# Fitting a minibinder to the helices of a CHAD domain

How does a small protein grip a surface that is both oily and charged? The site on our target, a CHAD domain-containing protein from Fibrisoma, mixes nonpolar side chains with arginine, lysine and glutamine. A binder must cover the nonpolar parts without leaving the polar groups buried and unpartnered. All structures and outcomes here come from computation, and none has been measured.

The target sequence: MASTINSIPLLSITTLLADYDQWLAFLKTSQRTSRRYERQLTKIGKRYPYLASLSDYLRSCMRQRSQFFGRLAVLLSEKADKLRNEPTNDVLIQRLTQAHPTMQQVISQMKQAFADLTESYRTLPVPVVAADTLSLMPPISLQ

The starting binder, 65 residues long: MKKVEKQLLRLIKRLFNNGGGSNDPKVKKMQDLIIEFLDIKFDEDEDSESAKELLEEAIKILDED

This is the structural model for those sequences.
């Protein structure tokens, strides 16, 4: 049974909170990964002078994304917490429903931007043996 | 509606594709404007002129080279 107000179907509070939790998990995990890559890029730039400039550039990109992801996580956490505290607030539910498609697209674009940055990190021209030792590549899952 | 959303997504793409150093004041200002736009979108029934002005300001910052 669908709830509709003025041609915009309302999302359930369960759906809204589940999506917000998923988006927050992505943002927080990406922040932790970015900070790990920043530390590894510092080591790479010191160990391999020919990569110093590229390592500094990627480190700056990682920090910028981590800063933005953190700020967005605060905003989303605040909206999710308010909804949890006010589950009958129909105006809030309507506002979050209306903003939801925009937030989905924002998150999707941020996932793509983070994947692109991760690929740039993974393809740094370091010796292959050193790449495993420095954990430049994500751990390979053996199936 | 659609137009404002496209501007937002283009701005985020440019922020991350042309991202300068994390200490660049232009980058911090653009992040502030994007976050403020999103916060307004959660609080208002429709896109406001204030929200559109925030995105236009952020686009100007990117174009100032």

Each variant makes substitutions in the parent sequence, the best binder so far, and is compared with it.

## K41L, F42M and D43G

In the binder's second helix, K41 rests against target T102, F42 lies among target L75, L76, K79, L96, A99 and M103, and D43 pairs with target K79. What do K41L, F42M and D43G do to binding strength?

Predicted strength increases, and this variant becomes the parent sequence. L41 reaches target A99 as well as T102, M42 keeps most of the ring's neighbours, and the backbone at 41 and 43 hydrogen-bonds to target R95. These gains may outweigh the lost salt bridge, though no substitution can take the credit alone.

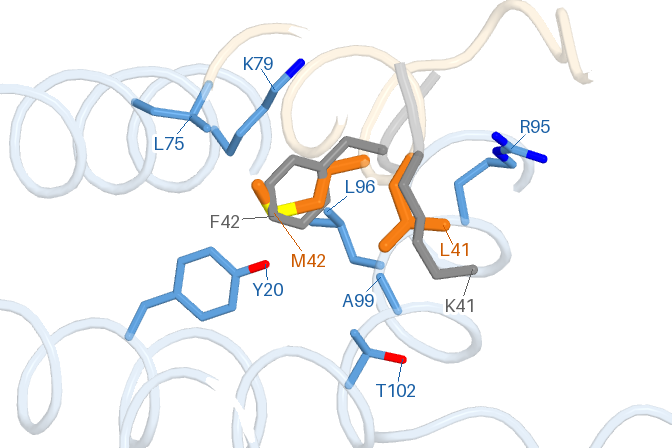
F42M and K41L near target L75, L96, A99 and T102, with old side chains gray, new ones orange and target residues blue. Here and below, any dashes link polar atoms that lie close in one sampled model; a bond that most other predictions lack is treated as absent in the text.

## L38V and L41I

Binder L38 touches target M103, while L41 meets target A99, T102 and R95. Do L38V and L41I bring about stronger binding?

No; predicted binding matches the parent's, which we keep. V38 adds target L75, and I41 retains the nonpolar contacts but drops the R95 hydrogen bond. Similar aliphatic side chains seem to do similar work here.

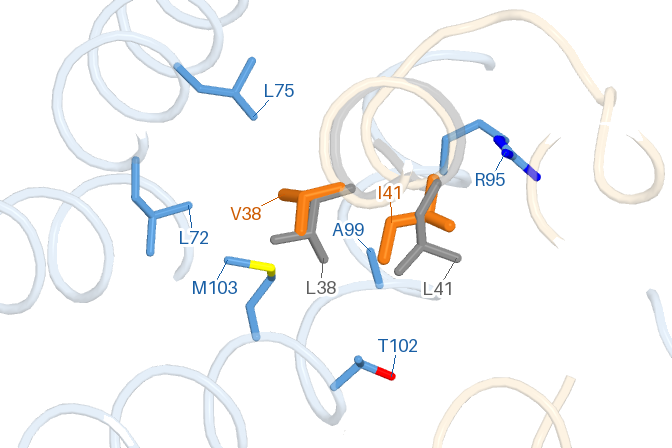
L38V and L41I beside target L75, A99, T102 and M103.

## I12Y and L15S

In the first helix, I12 sits against target V106 and L15 grazes target Q64. Will I12Y and L15S let the binder engage more strongly?

No, about as strongly in the prediction, so the parent stays. The pose shifts: Y12 meets target Q109, S15 has no lasting partner, and binder L9 leaves target V106. New contacts, including one from binder K13 to target Q105, may offset the losses.

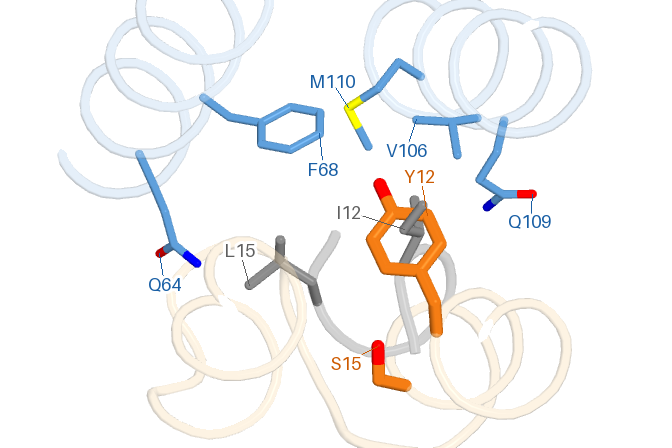
I12Y and L15S with target Q64, F68, V106 and Q109.

## G19T and K28D

The backbone of binder loop residue G19 hydrogen-bonds to target Y57, and K28, in the second helix, only brushes target R71. Do G19T and K28D give the target a stronger partner?

Yes, a stronger one is predicted, and both are carried forward. T19 hydrogen-bonds to target Q64, D28 forms a salt bridge with R71, and binder Q31 also engages that arginine. Replacing a positive charge with a negative one beside R71 is a plausible contributor.

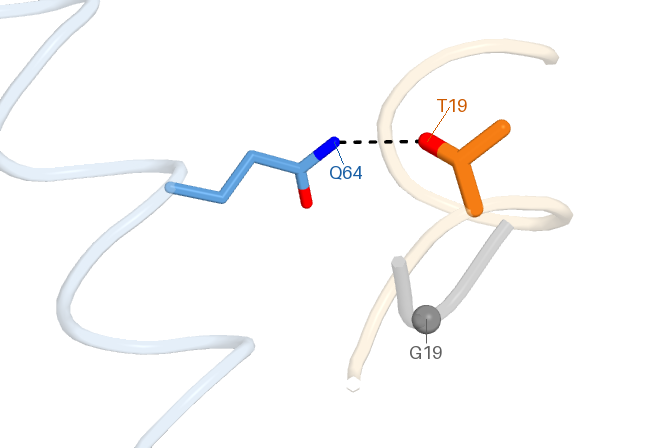
G19T beside target Q64, with the old binder laid onto the new pose.

## E5I, F16V and L41F

Binder E5 hydrogen-bonds to target T102, F16 nestles against target R65, F68, M110 and A113, and L41 covers target A99 and T102. Would E5I, F16V and L41F compromise the hold?

Probably not; the modelled hold stays the same, and so does the parent. I5 and F41 both touch T102, while V16 keeps M110, A113 and a backbone bond to R65. Position 16 apparently can manage without a ring.

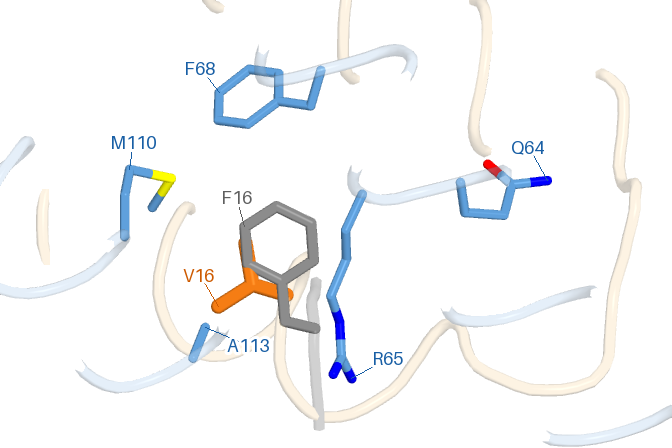
F16V among target R65, F68, M110 and A113.

## L15G, F16Y and E44D

Binder L15 makes a backbone bond to target Q64, next to F16 in its pocket. In the loop after the second helix, E44 pairs with target K82 and touches N89, V91 and L92. With L15G, F16Y and E44D, would this binder be worse at gripping the target, or better?

Far worse, by prediction, and we discard them. D44 keeps the old contacts, but G15 has none, Y16 loses target A113, and the bridge from binder D28 to target R71 disappears. Glycine may destabilize the first helix, or the tyrosine hydroxyl may fit poorly.

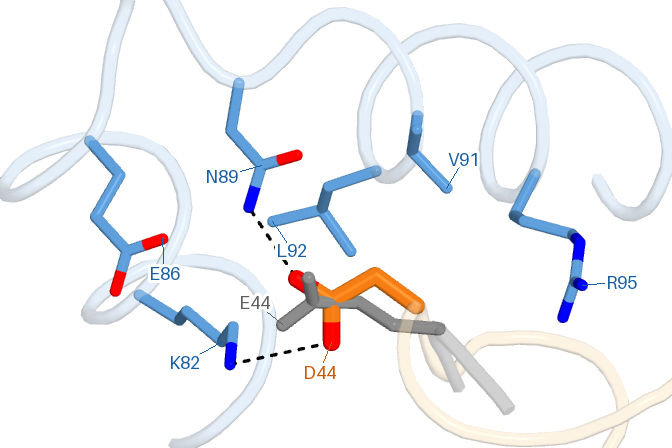
E44D near target K82, E86, N89, V91 and L92.

## I12V and F16L

Binder I12 leans on target V106, one helical turn from F16 and its contacts with target R65, F68, M110 and A113. How do I12V and F16L affect binding strength?

Predicted strength is unaffected, and the parent remains. V12 hardly reaches V106, while L16 trades F68 for target Q109. Leucine looks like a workable substitute, though a gain and a loss could be cancelling.

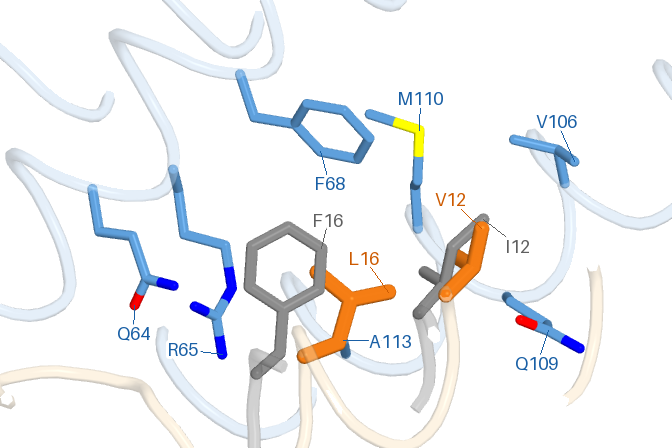
I12V and F16L with target R65, F68, V106, Q109 and M110.

## F16S and M42F

Binder F16 fills the space by target F68 and M110, while M42 lies against target Y20, K79, L96 and M103. Do F16S and M42F, which restores the starting residue, strengthen binding?

No, predicted binding weakens greatly, and neither is kept. F42 finds plenty of nonpolar neighbours, but S16 retains only the backbone bond to target R65. Emptying that pocket is a likely cost, although the phenylalanine may share the blame.

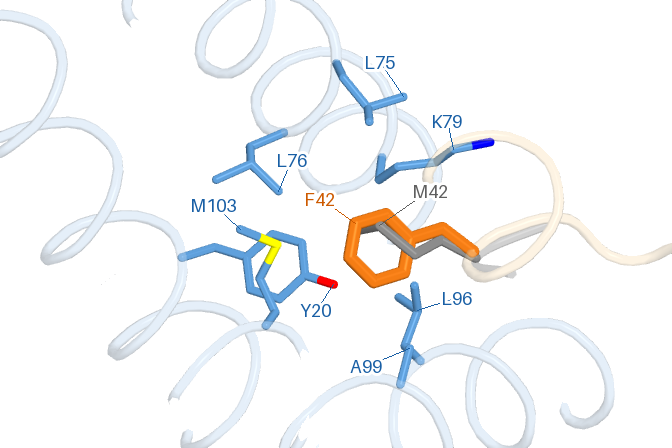
M42F among target Y20, L75, L76, L96, A99 and M103.

## N23K, I35T, D39R and M42F

Binder N23 skims target R63, I35 sits against target F68, R71 and L72, D39 pairs with target K79, and M42 lies by target L96 and M103. Will N23K, I35T, D39R and M42F let the binder engage more strongly?

No, much less strongly in the model, so the parent stands. K23 does little and F42 returns to its earlier pocket. T35 makes only glancing contact, and R39 pairs with target E78 instead of K79. A polar residue at 35 and a reversed charge at 39 are both reasonable suspects.

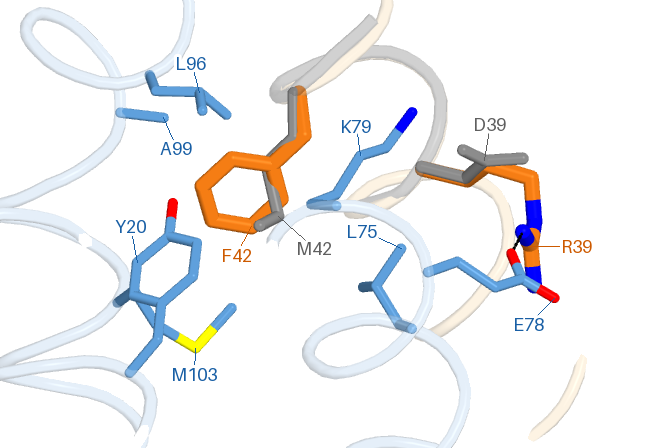
D39R and M42F with target L75, E78, K79, L96 and M103.

## L9T, D39E and E46Y

Binder L9 spans target Q105, V106 and Q109, while D39 and the loop residue E46 form salt bridges with target K79 and R95, respectively. Do L9T, D39E and E46Y make a stronger partner?

No, the prediction is a weaker one, which we set aside. T9 only hydrogen-bonds to Q105, E39 touches target L75 without pairing with K79, and Y46 rests uncharged against R95. Lost ion pairs and thinner nonpolar cover could each contribute. Notice that keeping a charge need not keep its salt bridge.

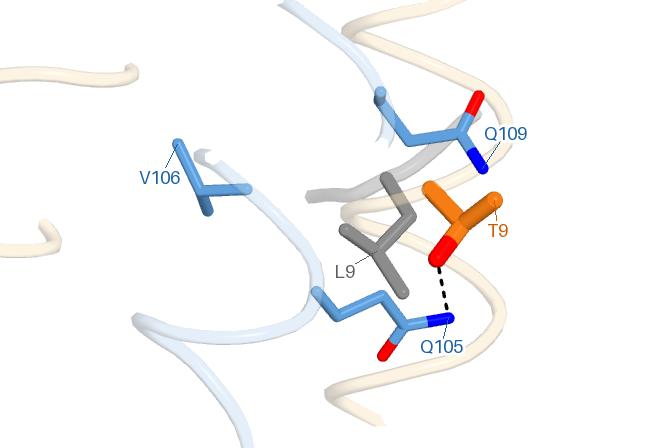
L9T beside target Q105, V106 and Q109.

## L15A and E44S

Binder L15 bonds through its backbone to target Q64, and E44 pairs with target K82 while lying near the like-charged target E86. Would L15A and E44S compromise the hold?

Yes, the predicted hold loosens, and the parent is retained. A15 has no persistent contact, S44 only grazes target K79 and R95, and binder L41 and M42 lose backbone hydrogen bonds. The cost could arise at either end of the interface.

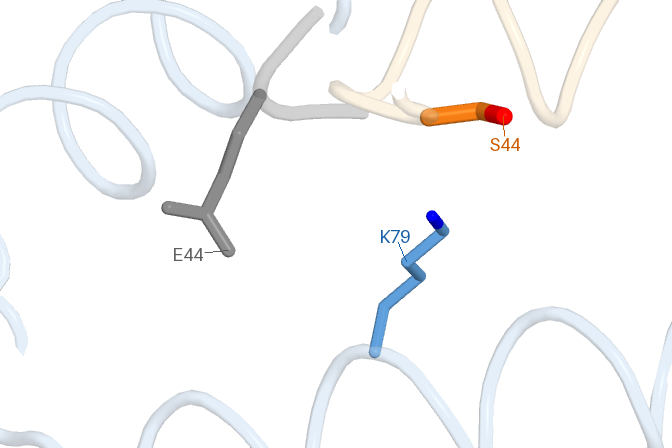
E44S near target K79, with the old binder laid onto the new pose.

## E5T and G21Q

Binder E5 touches and hydrogen-bonds to target T102, while loop residue G21 lightly meets target Y57, S60 and C61. Hypothetically, would E5T and G21Q help or hinder the binder's grip?

Neither, the computation says, so nothing is carried forward. T5 preserves both interactions with T102, and Q21 finds no stable partner. Position 5 seems not to need its charge.

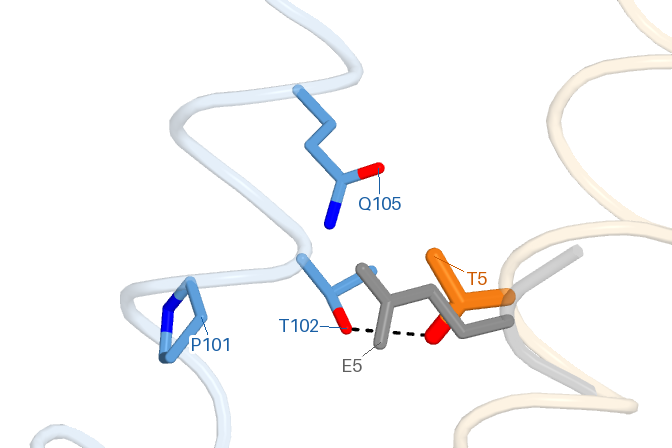
E5T beside target P101, T102 and Q105.

## N23A, L38Y and D39Y

Binder N23 is just within reach of target R63, L38 touches target M103, and D39 meets target L75 and K79. What is the impact of N23A, L38Y and D39Y?

Predicted binding strength decreases, and we keep the parent. A23 contacts nothing consistently. Y38 reaches target L75 and L76 and hydrogen-bonds to the L75 backbone, but Y39 cannot form the K79 salt bridge. The added aromatic contact may not repay that loss.

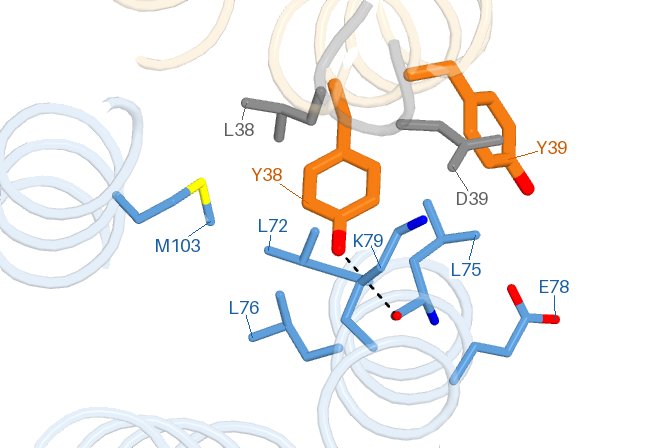
L38Y and D39Y with target L75, L76, K79 and M103.

## F16L, D32K, L33I and E44G

Binder F16 occupies the pocket by target F68, D32 pairs with target R71, L33 has no regular contact, and E44 pairs with target K82. Do F16L, D32K, L33I and E44G bring about stronger binding?

Yes, stronger binding is predicted, and all four enter the parent sequence. L16 touches target F68, Q109, M110 and A113, and I33 stays out of the interface. K32 lies against the like-charged R71, while G44 gives up the K82 bridge. The contacts do not readily explain this gain, though removing the repulsion between binder E44 and target E86 may help.

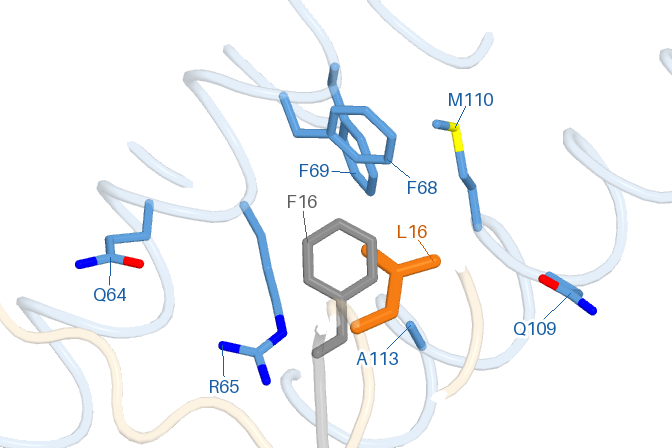
F16L among target R65, F68, Q109, M110 and A113.

## G21R and N23S

In the binder's first loop, the G21 backbone now hydrogen-bonds to target S60, while N23 has no settled partner. Will G21R and N23S let the binder engage more strongly?

Yes, more strongly in the prediction, giving us a new parent. R21 merely brushes target Y57, and S23 target Q64. The benefit may be indirect, since binder I12, L16 and T19 gain contact with target F68, R65 and Q64, respectively.

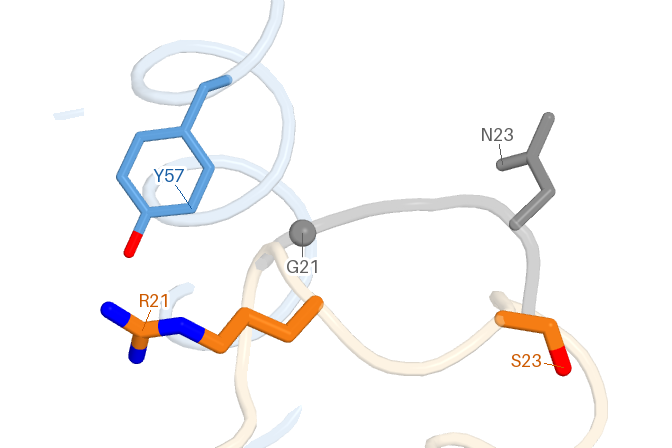
G21R and N23S near target Y57, with the old binder laid onto the new pose.

## I12V and L55V

Binder I12 now touches both target F68 and V106, whereas L55, in the third helix, lies outside the interface. Do I12V and L55V give the target a stronger partner?

No, a weaker one is predicted, and the parent stays. V12 keeps V106, but both it and binder L16 lose F68. I12V appeared earlier in a neutral variant, so either the F68 contact matters in this newer parent or V55 disturbs the binder's own fold.

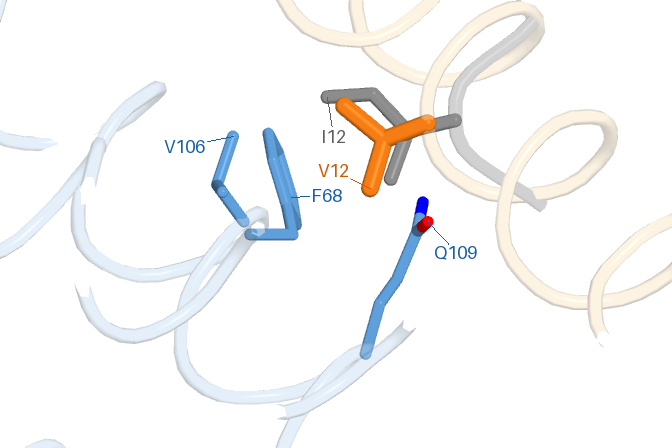
I12V beside target F68, V106 and Q109.

## E5I and L9F

Binder E5 hydrogen-bonds to target T102, and L9 lies against target Q105 and V106. Would E5I and L9F compromise the hold?

That is unlikely; the computed hold is about the same, and neither is adopted. I5 still touches T102, and F9 spreads across target T102, Q105, V106 and Q109. Binder I12 and L16 lose target F68, however, so the ring may just redistribute contact along the helix.

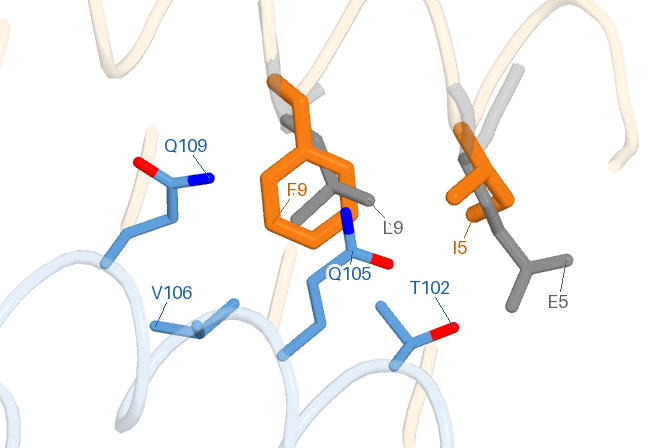
E5I and L9F with target T102, Q105, V106 and Q109.

## K13S, D24K, K32D and I35V

Binder K13 skims target Q109, D24 engages target R63 and Q64, K32 lies beside target R71, and I35 covers target F68, R71, L72 and L75. Would K13S, D24K, K32D and I35V leave the binder more able to hold the target, or less?

Much less, according to the prediction, and all are dropped. S13 changes little and D32 restores a salt bridge with R71. But K24 loses the R63 pairing, and V35 no longer reaches F68 or L72. These losses plausibly outweigh the restored bridge.

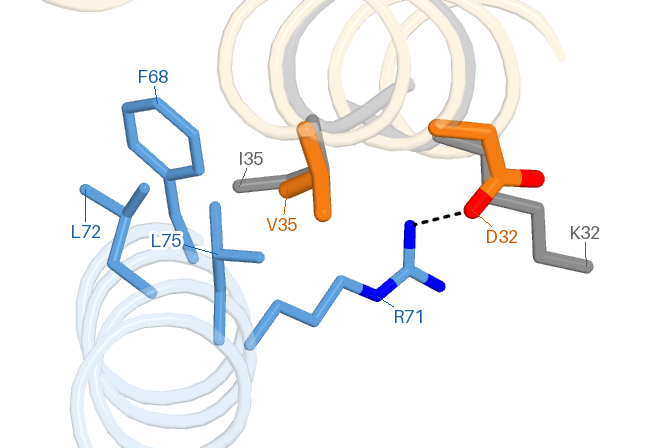
K32D and I35V with target F68, R71, L72 and L75.

## What this target wants from a binder

The best design carries F16L, G19T, G21R, N23S, K28D, D32K, L33I, K41L, F42M, D43G and E44G. It is predicted to bind far better than the start, with a confidently modelled interface.

Its sequence: MKKVEKQLLRLIKRLLNNTGRSSDPKVDKMQKIIIEFLDILMGGDEDSESAKELLEEAIKILDED

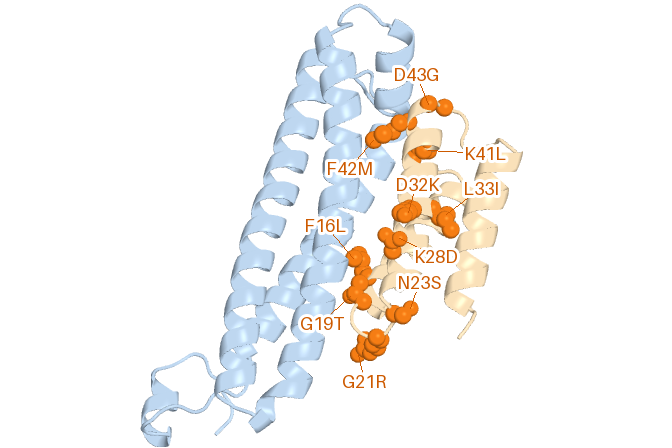
The final complex, with the target pale blue, the binder pale orange and side chains that differ from the start as orange spheres.

The predictions favor nonpolar side chains at binder positions 9, 12 and 16, covering target V106, F68 and A113. In the second helix they favor isoleucine at 35 against target F68 and L72, leucine at 41 by target A99 and T102, and methionine at 42 by target L96 and M103. Binder position 5 appears tolerant.

Around this core, they favor aspartates at binder positions 24, 28 and 39, facing target R63, R71 and K79, with T19 and Q31 supplying hydrogen bonds near target Q64 and R65. Not every possible salt bridge is needed, since the best design does without those at 32, 43 and 44.

The predictions argue against shrinking binder I35, placing serine or tyrosine at 16, putting glycine or alanine at 15, and giving up the aspartate at 24 or 39. Because every variant combines substitutions, each of these preferences remains an inference.